An antibody Fv against a DUF1828 domain-containing protein

A surface that mixes charges with nonpolar groups poses a double problem: a binder must cover the nonpolar parts while replacing the water it strips from the polar ones. The site considered here, on a DUF1828 domain-containing protein from Companilactobacillus sp., was such a surface, assembled from strands, loops and helix. All structures and outcomes were computed rather than measured, so even plausible effects on binding remain predictions.

Target sequence: MDNKEYFTFPFEVGPLNGVKLRSISDSGMTYISDEGKVVSKLVVSGISPTKIEECAAKFGVTFADQILSIKVNNSELKMGKDKILQTILILATSR

Starting antibody Fv: VH: EVQLVESGGGVVQPGGSLRLSCVASGFTFSKYRMNWVRQAPGKGLEWVAFVRSDGIIQYYAESVRGRFTISRDDSKNTVFLQMDSLRPEDTAIYYCAKDRVLITPSGRVSYLEHWGQGTLVTVSS VL: QSALTQPASVSGSPGQSITISCTGTTSDDGDLDFISWYQQHPGKAPKAIIFDVSKRPSGISNRFSGSKFGNTASLTISGLQAEDEADYYCAADTGLLPWLFGGGTKVTVL

In silico complex, binder last:
Amino acid sequence: MDNKEYFTFPFEVGPLNGVKLRSISDSGMTYISDEGKVVSKLVVSGISPTKIEECAAKFGVTFADQILSIKVNNSELKMGKDKILQTILILATSR
Amino acid sequence: EVQLVESGGGVVQPGGSLRLSCVASGFTFSKYRMNWVRQAPGKGLEWVAFVRSDGIIQYYAESVRGRFTISRDDSKNTVFLQMDSLRPEDTAIYYCAKDRVLITPSGRVSYLEHWGQGTLVTVSS
Amino acid sequence: QSALTQPASVSGSPGQSITISCTGTTSDDGDLDFISWYQQHPGKAPKAIIFDVSKRPSGISNRFSGSKFGNTASLTISGLQAEDEADYYCAADTGLLPWLFGGGTKVTVL
């Protein structure tokens, strides 16, 4: 069962002009991802992949294949969204 | 030189099982997402599954979901495809493929950079 | 639901140019921005010949070129040669979503 959902956040922060995340729900779990779109903007703006990985780890967010993602139980959807957004906002405001 | 060598194909009856292996060399295996792509006789290419470089997330084509399991063992540079409840329509050459992900000013780009020579799976009663 | 549509066959004479189209029938933003092309000779594995719409992997002849306009990506083979006779597939990867292949185009050199 594939439930796809988009979440758009109109943040104008650092190199970002809006953040769009996708979620896919399957078998009681939800996978939330930037689909690599936020990562690519961060990297092009000069933020190192190592810094992205380190920051993601602090929030339990996975960075792999140049994608930020988090997998949570369906009951934890809000927490998952908050964690990946916090990761993105911290990276986008890095000096 | 990058090499991908598939094995484990063969002839099996419907409802049977097979386990495919793909041994990789010539690159840092743990850094790359790995794929299985199949081609039925006389037909086009059909993506089957991939496993991310971190090994945590797997994706499957709807036609195989619940029957096939992709996995990787980075210590052996090997990606596997466990195929259960096989059906005649699963008959195909199964290719292992390494994709490559690049960050460009236009975004995140990927393509299936290297392919193995394939292993034949035949499901017939 | 997304699909990539290719013509079933294209033919040309040696030395001429041919073009193979790949048209998206459904996409969220940007699916065709990252099209790749694969060549497959009979009995052989596919080989990547174009990625990121127009870029060539190392070792691929500059007779192969790619472009995009709107929802249509194109592969052009110039200076057509007998060894170009093969099947050609376009493909897209949208991140989390599975690889999507076109149906393939058989190129015949007359």

The prefixes H: and L: mark the antibody's heavy and light chains, each numbered sequentially, and residues without a prefix belong to the target. Every design was made from, and compared with, the best so far, called the template. The starting Fv, which had no reliable modelled pose, was the first template.

Changing H:Val101 to His, in the CDR-H3 loop, gave a predicted loss. Neither the small nonpolar valine nor the polar imidazole ring yielded a dependable placement on the target, so no contacts could explain the difference.

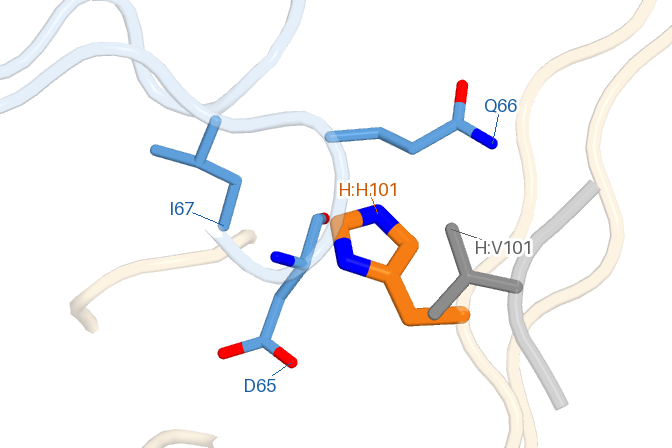
H:Val101 to His near Asp65, Gln66 and Ile67, with the old side chain gray, the new one orange and target residues blue. Each close-up shows one of several predicted models, with close polar atoms joined by dashes; the description keeps to bonds found in a majority of the models.

With H:Val101 to Ile, the Fv was more likely to bind, by the model. A defined pose emerged, in which the isoleucine lay against Asp65 and Gln66 in a target loop. Even polar residues offer carbon surface for packing, and the extra methylene may have improved the fit to it. This design became the template.

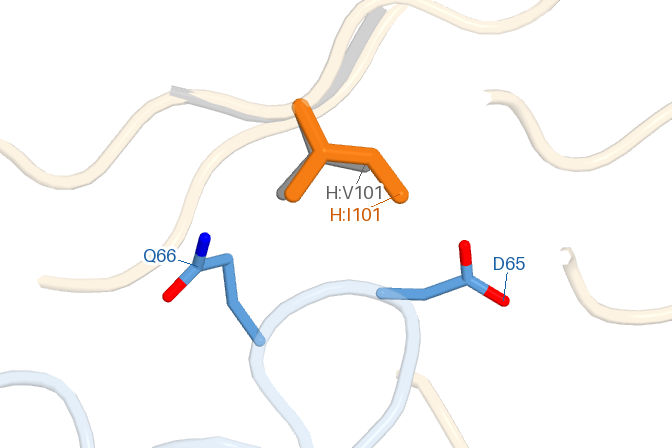
H:Val101 to Ile, with target Asp65 and Gln66.

Combining H:Ile101 to Val with H:Arg108 to Tyr brought a large predicted loss. In the template, the CDR-H3 arginine had hydrogen-bonded to the backbone of Asp65 and rested against Gln66 and Ile67. The variant had no trustworthy pose, but since it also undid the preceding change, the cost of tyrosine itself was unknown.

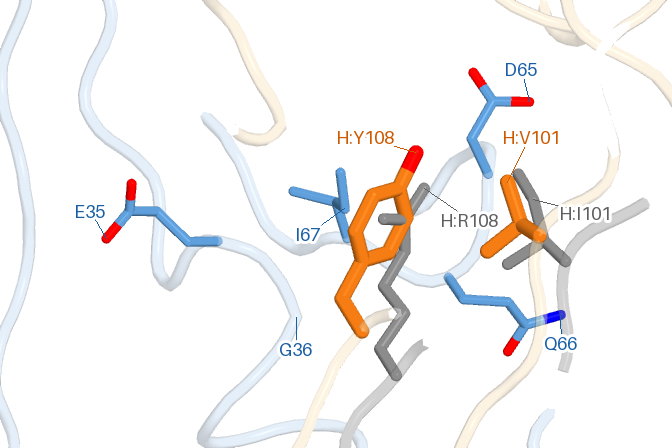
H:Arg108 to Tyr and H:Ile101 to Val, near target Asp65, Gln66 and Ile67.

The next design carried H:Ser53 to Lys, H:Tyr59 to Ser and L:Leu96 to Lys, and was expected to be a much weaker binder. H:Ser53 in CDR-H2 had hydrogen-bonded to Asp65 through both backbone and side chain, L:Leu96 in CDR-L3 had packed against Ile24 and Ser33, and H:Tyr59 had made no lasting contact. Long, charged lysines plausibly suited neither a short hydrogen bond nor a partly nonpolar patch, though with the pose unresolved no single cause could be assigned.

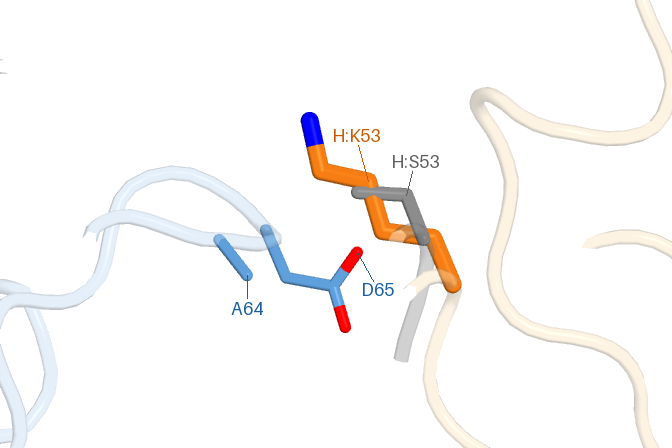
H:Ser53 to Lys, with target Ala64 and Asp65.

The modelled interaction got weaker with H:Ile101 to Pro, H:Arg108 to Lys and L:Leu97 to Asp. The two heavy-chain residues had held the Asp65 loop, and the leucine had leaned on Arg22. Lysine kept arginine's charge without its flat guanidinium group, and aspartate might have paired with Arg22, but no convincing pose remained in which to judge any of the three.

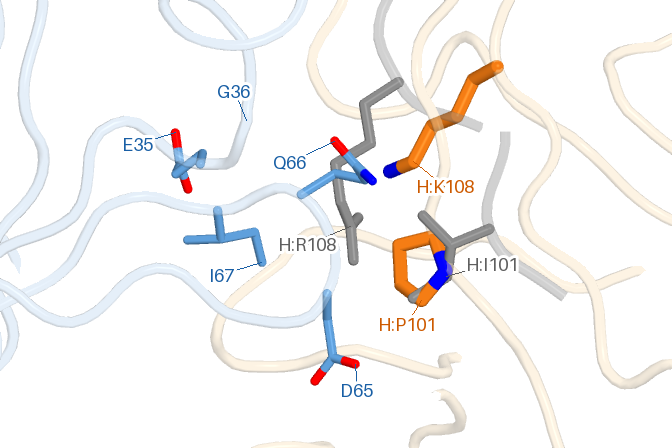
H:Arg108 to Lys and H:Ile101 to Pro, laid onto the template's pose near target Asp65, Gln66 and Ile67.

Two CDR-H2 changes, H:Arg52 to Ser and H:Gln58 to Asp, produced a large predicted gain. The arginine had formed a salt bridge with Asp65 and a hydrogen bond to Ser69, whereas serine only grazed Ala64 and Asp65. At position 58, where glutamine had no stable partner, aspartate made a salt bridge with Lys71 and a backbone hydrogen bond to Tyr31. L:Leu96 also reached Arg22, while H:Asp54 left Thr62. Relief of crowding around Asp65, the new polar contacts, or both may have been responsible. The pair was carried forward in the new template.

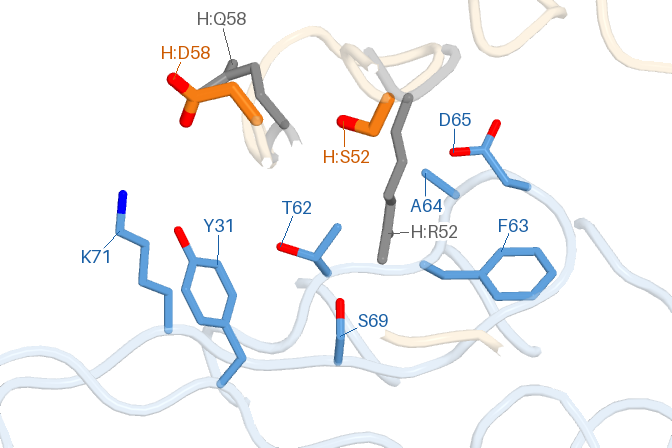
H:Arg52 to Ser and H:Gln58 to Asp, with target residues including Tyr31, Asp65, Ser69 and Lys71.

H:Leu102 to Phe together with L:Trp99 to Ala left predicted binding about the same. Neither position held a steady contact with the target before or after, which probably explained the tolerance of such different sizes. Only small contact shifts occurred elsewhere, and the template was kept.

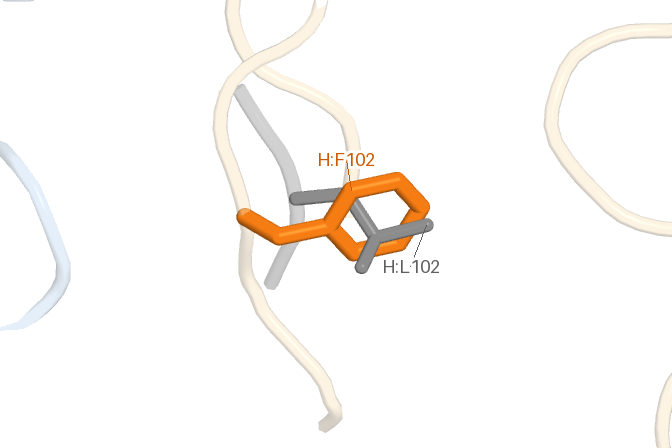
H:Leu102 to Phe, with no target residue close enough to be drawn.

When H:Asp58 to Trp, H:Thr104 to Leu and H:Arg108 to Tyr were made together, the modelled interface deteriorated sharply. The pose became uncertain. Tryptophan could not reproduce the salt bridge to Lys71, and tyrosine displaced an arginine that had touched Gly36 as well as Asp65, Gln66 and Ile67. The threonine had only brushed Val44. Both aromatic replacements were reasonable suspects, but neither was isolated.

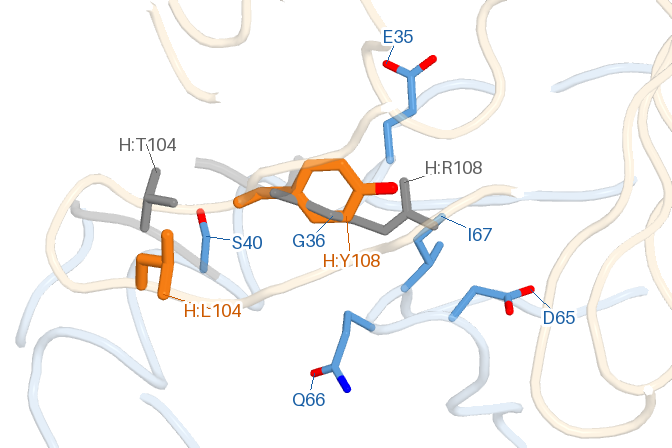
H:Arg108 to Tyr and H:Thr104 to Leu, near target Ser40, Asp65, Gln66 and Ile67.

The light-chain changes L:Gly30 to Glu and L:Leu96 to Ile yielded neither a predicted gain nor a loss. Glutamate in CDR-L1 formed a salt bridge with Arg22 where glycine had no regular partner. Isoleucine kept the leucine's packing on Ile24, Tyr31 and Ser33 but gave up Arg22. The effects may have cancelled, or the new ion pair may have barely repaid the cost of shedding water. Neither change was retained.

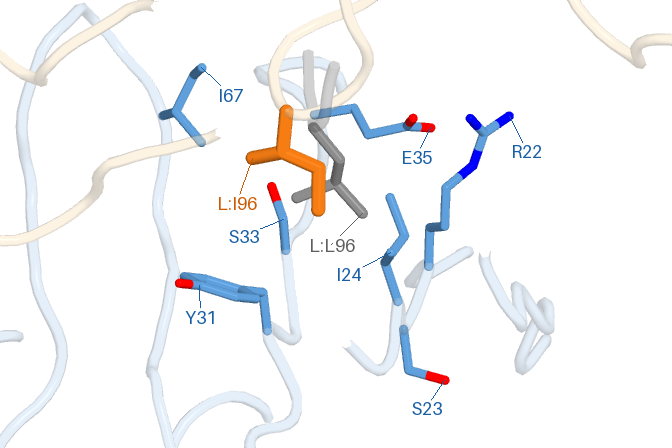
L:Leu96 to Ile, with target residues including Arg22, Ile24, Tyr31 and Ser33.

The single change H:Gly107 to Asp made the Fv far less likely to bind, by the model. Both residues only skimmed Ser40 on a target helix, and elsewhere L:Leu96 lost Arg22, too little to explain the result. Glycine permits backbone angles and close approaches that other residues resist, so aspartate may have strained CDR-H3 next to H:Arg108.

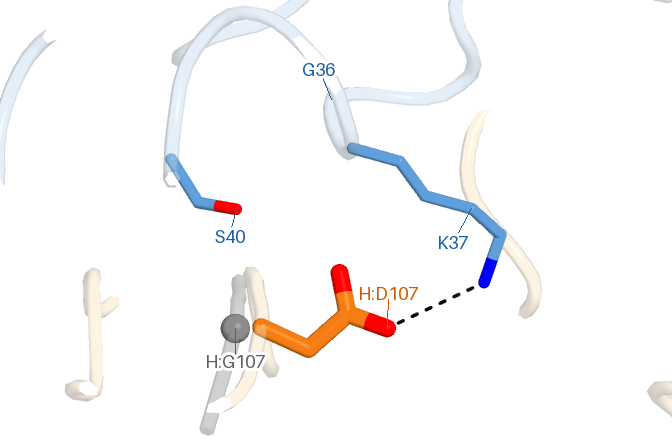
H:Gly107 to Asp, near target Gly36, Lys37 and Ser40.

With H:Glu113 to Asp, L:Leu96 to Ile and L:Pro98 to Gly, the modelled interface improved. Positions 113 and 98 had no persistent target contact in either form. L:Ile96 again traded away Arg22 and kept Ile24, Tyr31 and Ser33, but now added Ile67 and a backbone hydrogen bond to Glu35. L:Asp29 gained a salt bridge with Arg22 and both packed on and hydrogen-bonded to Tyr6, while H:Asp58 lost its bridge to Lys71. Since the same isoleucine had brought no net benefit in its earlier pairing, glycine may have helped by letting CDR-L3 settle differently, although this was not tested alone. All three changes entered the template.

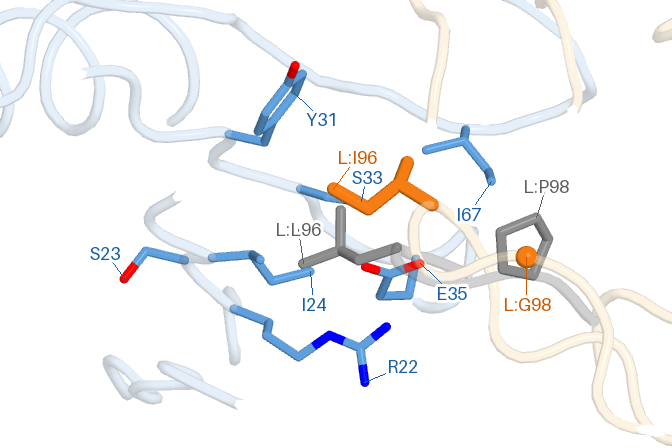
L:Leu96 to Ile and L:Pro98 to Gly, with target residues including Ile24, Tyr31, Glu35 and Ile67.

A large predicted loss followed H:Arg108 to His. Arginine's hydrogen bond to the Asp65 backbone and its packing on Gln66 and Ile67 disappeared, and histidine found no stable substitute, probably for lack of reach. Although H:Pro105 picked up Val43, other links broke: H:Tyr59 to Tyr31, H:Arg65 to Asp26, and the L:Asp29 hydrogen bond to Tyr6. One side chain thus seemed to help seat both chains.

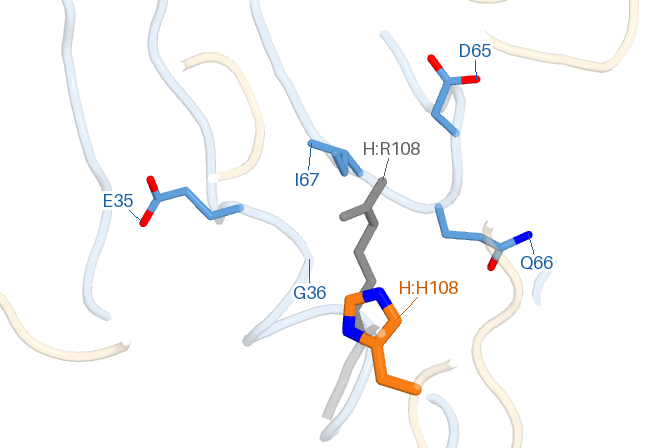
H:Arg108 to His, near target Asp65, Gln66 and Ile67.

On its own, H:Ile101 to Pro left the modelled interaction essentially unchanged. Proline packed against Asp65 and Gln66 as isoleucine had, although L:Asp31 lost a salt bridge with Lys4. Its nonpolar ring apparently supplied a comparable surface, suggesting that proline was not the main cause of the earlier loss in which it took part. The template kept isoleucine.

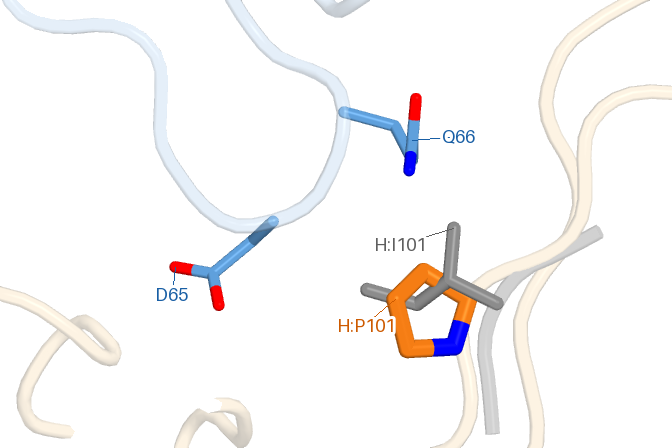
H:Ile101 to Pro, with target Asp65 and Gln66.

A design bearing H:Tyr32 to Thr, H:Gly107 to Tyr and L:Gly30 to Ile was expected to bind much more weakly. Position 32 in CDR-H1 stayed in marginal contact with Asp65, while the bulky replacements for the glycines lost their faint contacts with Ser40 and Lys37, respectively. H:Tyr59 and H:Arg65 lost their partners, and L:Asp29 its backbone hydrogen bond to Lys37. The result fitted a need for glycine at H:107, but the other changes could have contributed.

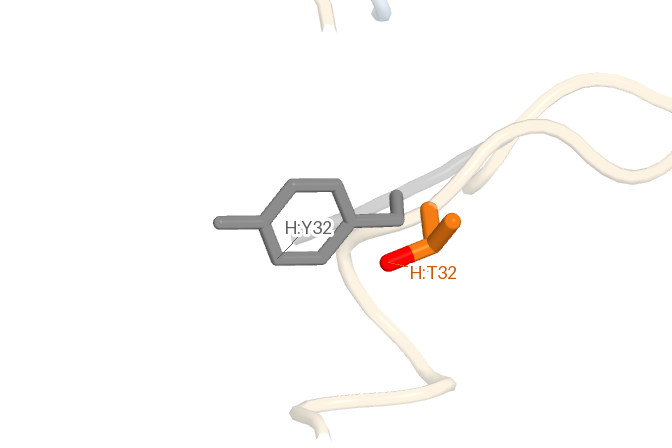
H:Tyr32 to Thr, with no target residue near enough to be shown.

After H:Arg108 to Asn, the modelled interaction got much weaker. Asparagine touched Gly36 and hydrogen-bonded to the backbone of Gln66, but did not preserve arginine's bond to Asp65 or its packing on Gln66 and Ile67. H:Tyr59 parted from Tyr31, and L:Asp29 lost its bonds to Lys4 and Tyr6. A short neutral amide apparently could not replace a long, charged donor.

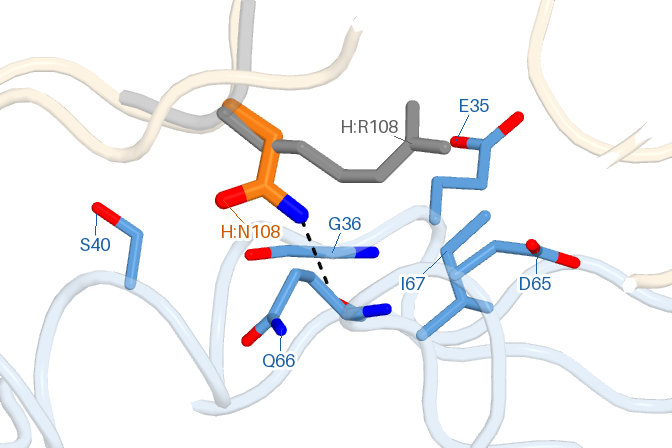
H:Arg108 to Asn, near target Gly36, Asp65, Gln66 and Ile67.

The conservative changes H:Arg33 to Lys and L:Leu97 to Val gave a predicted loss. Lysine in CDR-H1 still lay against Asp65 but lacked the backbone hydrogen bond made with arginine there. Valine kept Ile24 and exchanged Lys4 for Arg22. The links from H:Tyr59 to Tyr31 and H:Arg65 to Asp26, and the L:Asp29 hydrogen bond to Tyr6, dropped out again, suggesting that either change, or both, had shifted the Fv.

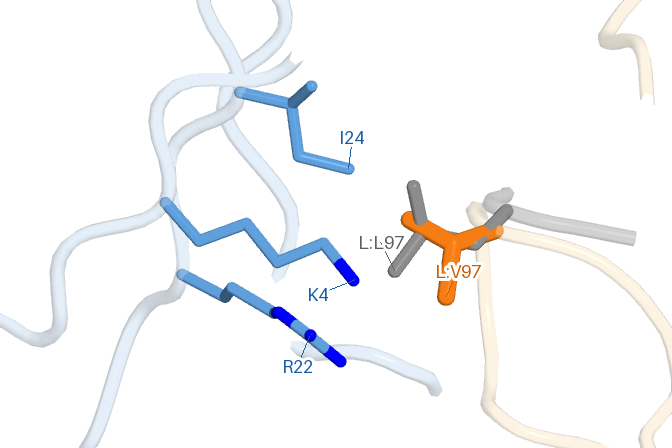
L:Leu97 to Val, with target Lys4, Arg22 and Ile24.

Pairing H:Ile101 to Pro with H:Gly107 to Val made binding far less likely, by the model. The template's packing on Asp65 and Gln66 and its light touch on Ser40 gave way to an unreliable pose. Because proline alone had been tolerated in this template, the branched valine was the likelier cause, perhaps aggravated by a second restriction on the same loop.

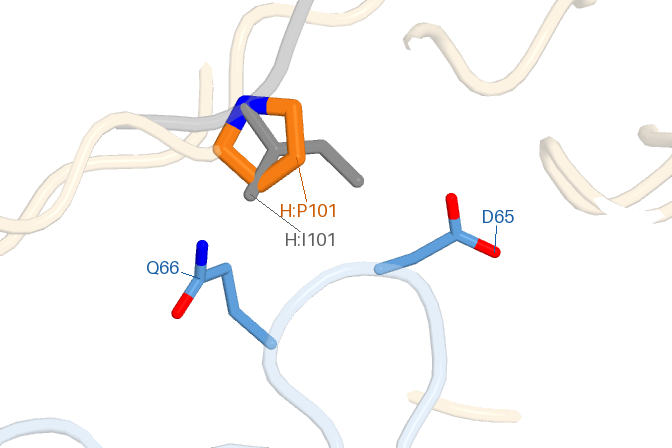
H:Ile101 to Pro, shown beside target Asp65 and Gln66.

The best design overall combined H:Ser52, H:Asp58, H:Ile101, H:Asp113, L:Ile96 and L:Gly98. It had a confidently modelled interface and was expected to be a much stronger binder than the starting Fv.

Final antibody Fv: VH: EVQLVESGGGVVQPGGSLRLSCVASGFTFSKYRMNWVRQAPGKGLEWVAFVSSDGIIDYYAESVRGRFTISRDDSKNTVFLQMDSLRPEDTAIYYCAKDRILITPSGRVSYLDHWGQGTLVTVSS VL: QSALTQPASVSGSPGQSITISCTGTTSDDGDLDFISWYQQHPGKAPKAIIFDVSKRPSGISNRFSGSKFGNTASLTISGLQAEDEADYYCAADTGILGWLFGGGTKVTVL

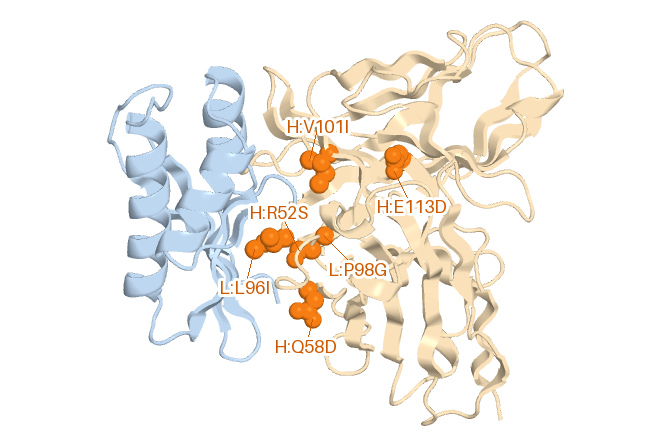
The whole final complex, with the target pale blue, the binder pale orange and side chains that differ from the start as orange spheres.

The predictions favored a binder that enclosed the target loop at Asp65 and Gln66. That took hydrogen bonds from H:Arg33 and H:Ser53, nonpolar packing from isoleucine or proline at H:101, and arginine at H:108, which neither histidine nor asparagine could replace. H:Ile103 extended the packing to Ser40 and Val43 on the helix. On the strands, the favored arrangement placed aliphatic L:Ile96 and L:Leu97 over Ile24, H:Ile57 and H:Tyr59 against Tyr31, and the carboxylates of L:Asp29 and L:Asp31 opposite Lys4 and Arg22, with framework H:Arg65 meeting Asp26. Serine at H:52 with aspartate at H:58, and glycine at L:98 with aspartate at H:113 and isoleucine at L:96, were supported only as groups. The predictions argued against giving H:Gly107 a side chain, shortening H:Arg108, or assuming that one more salt bridge would strengthen binding.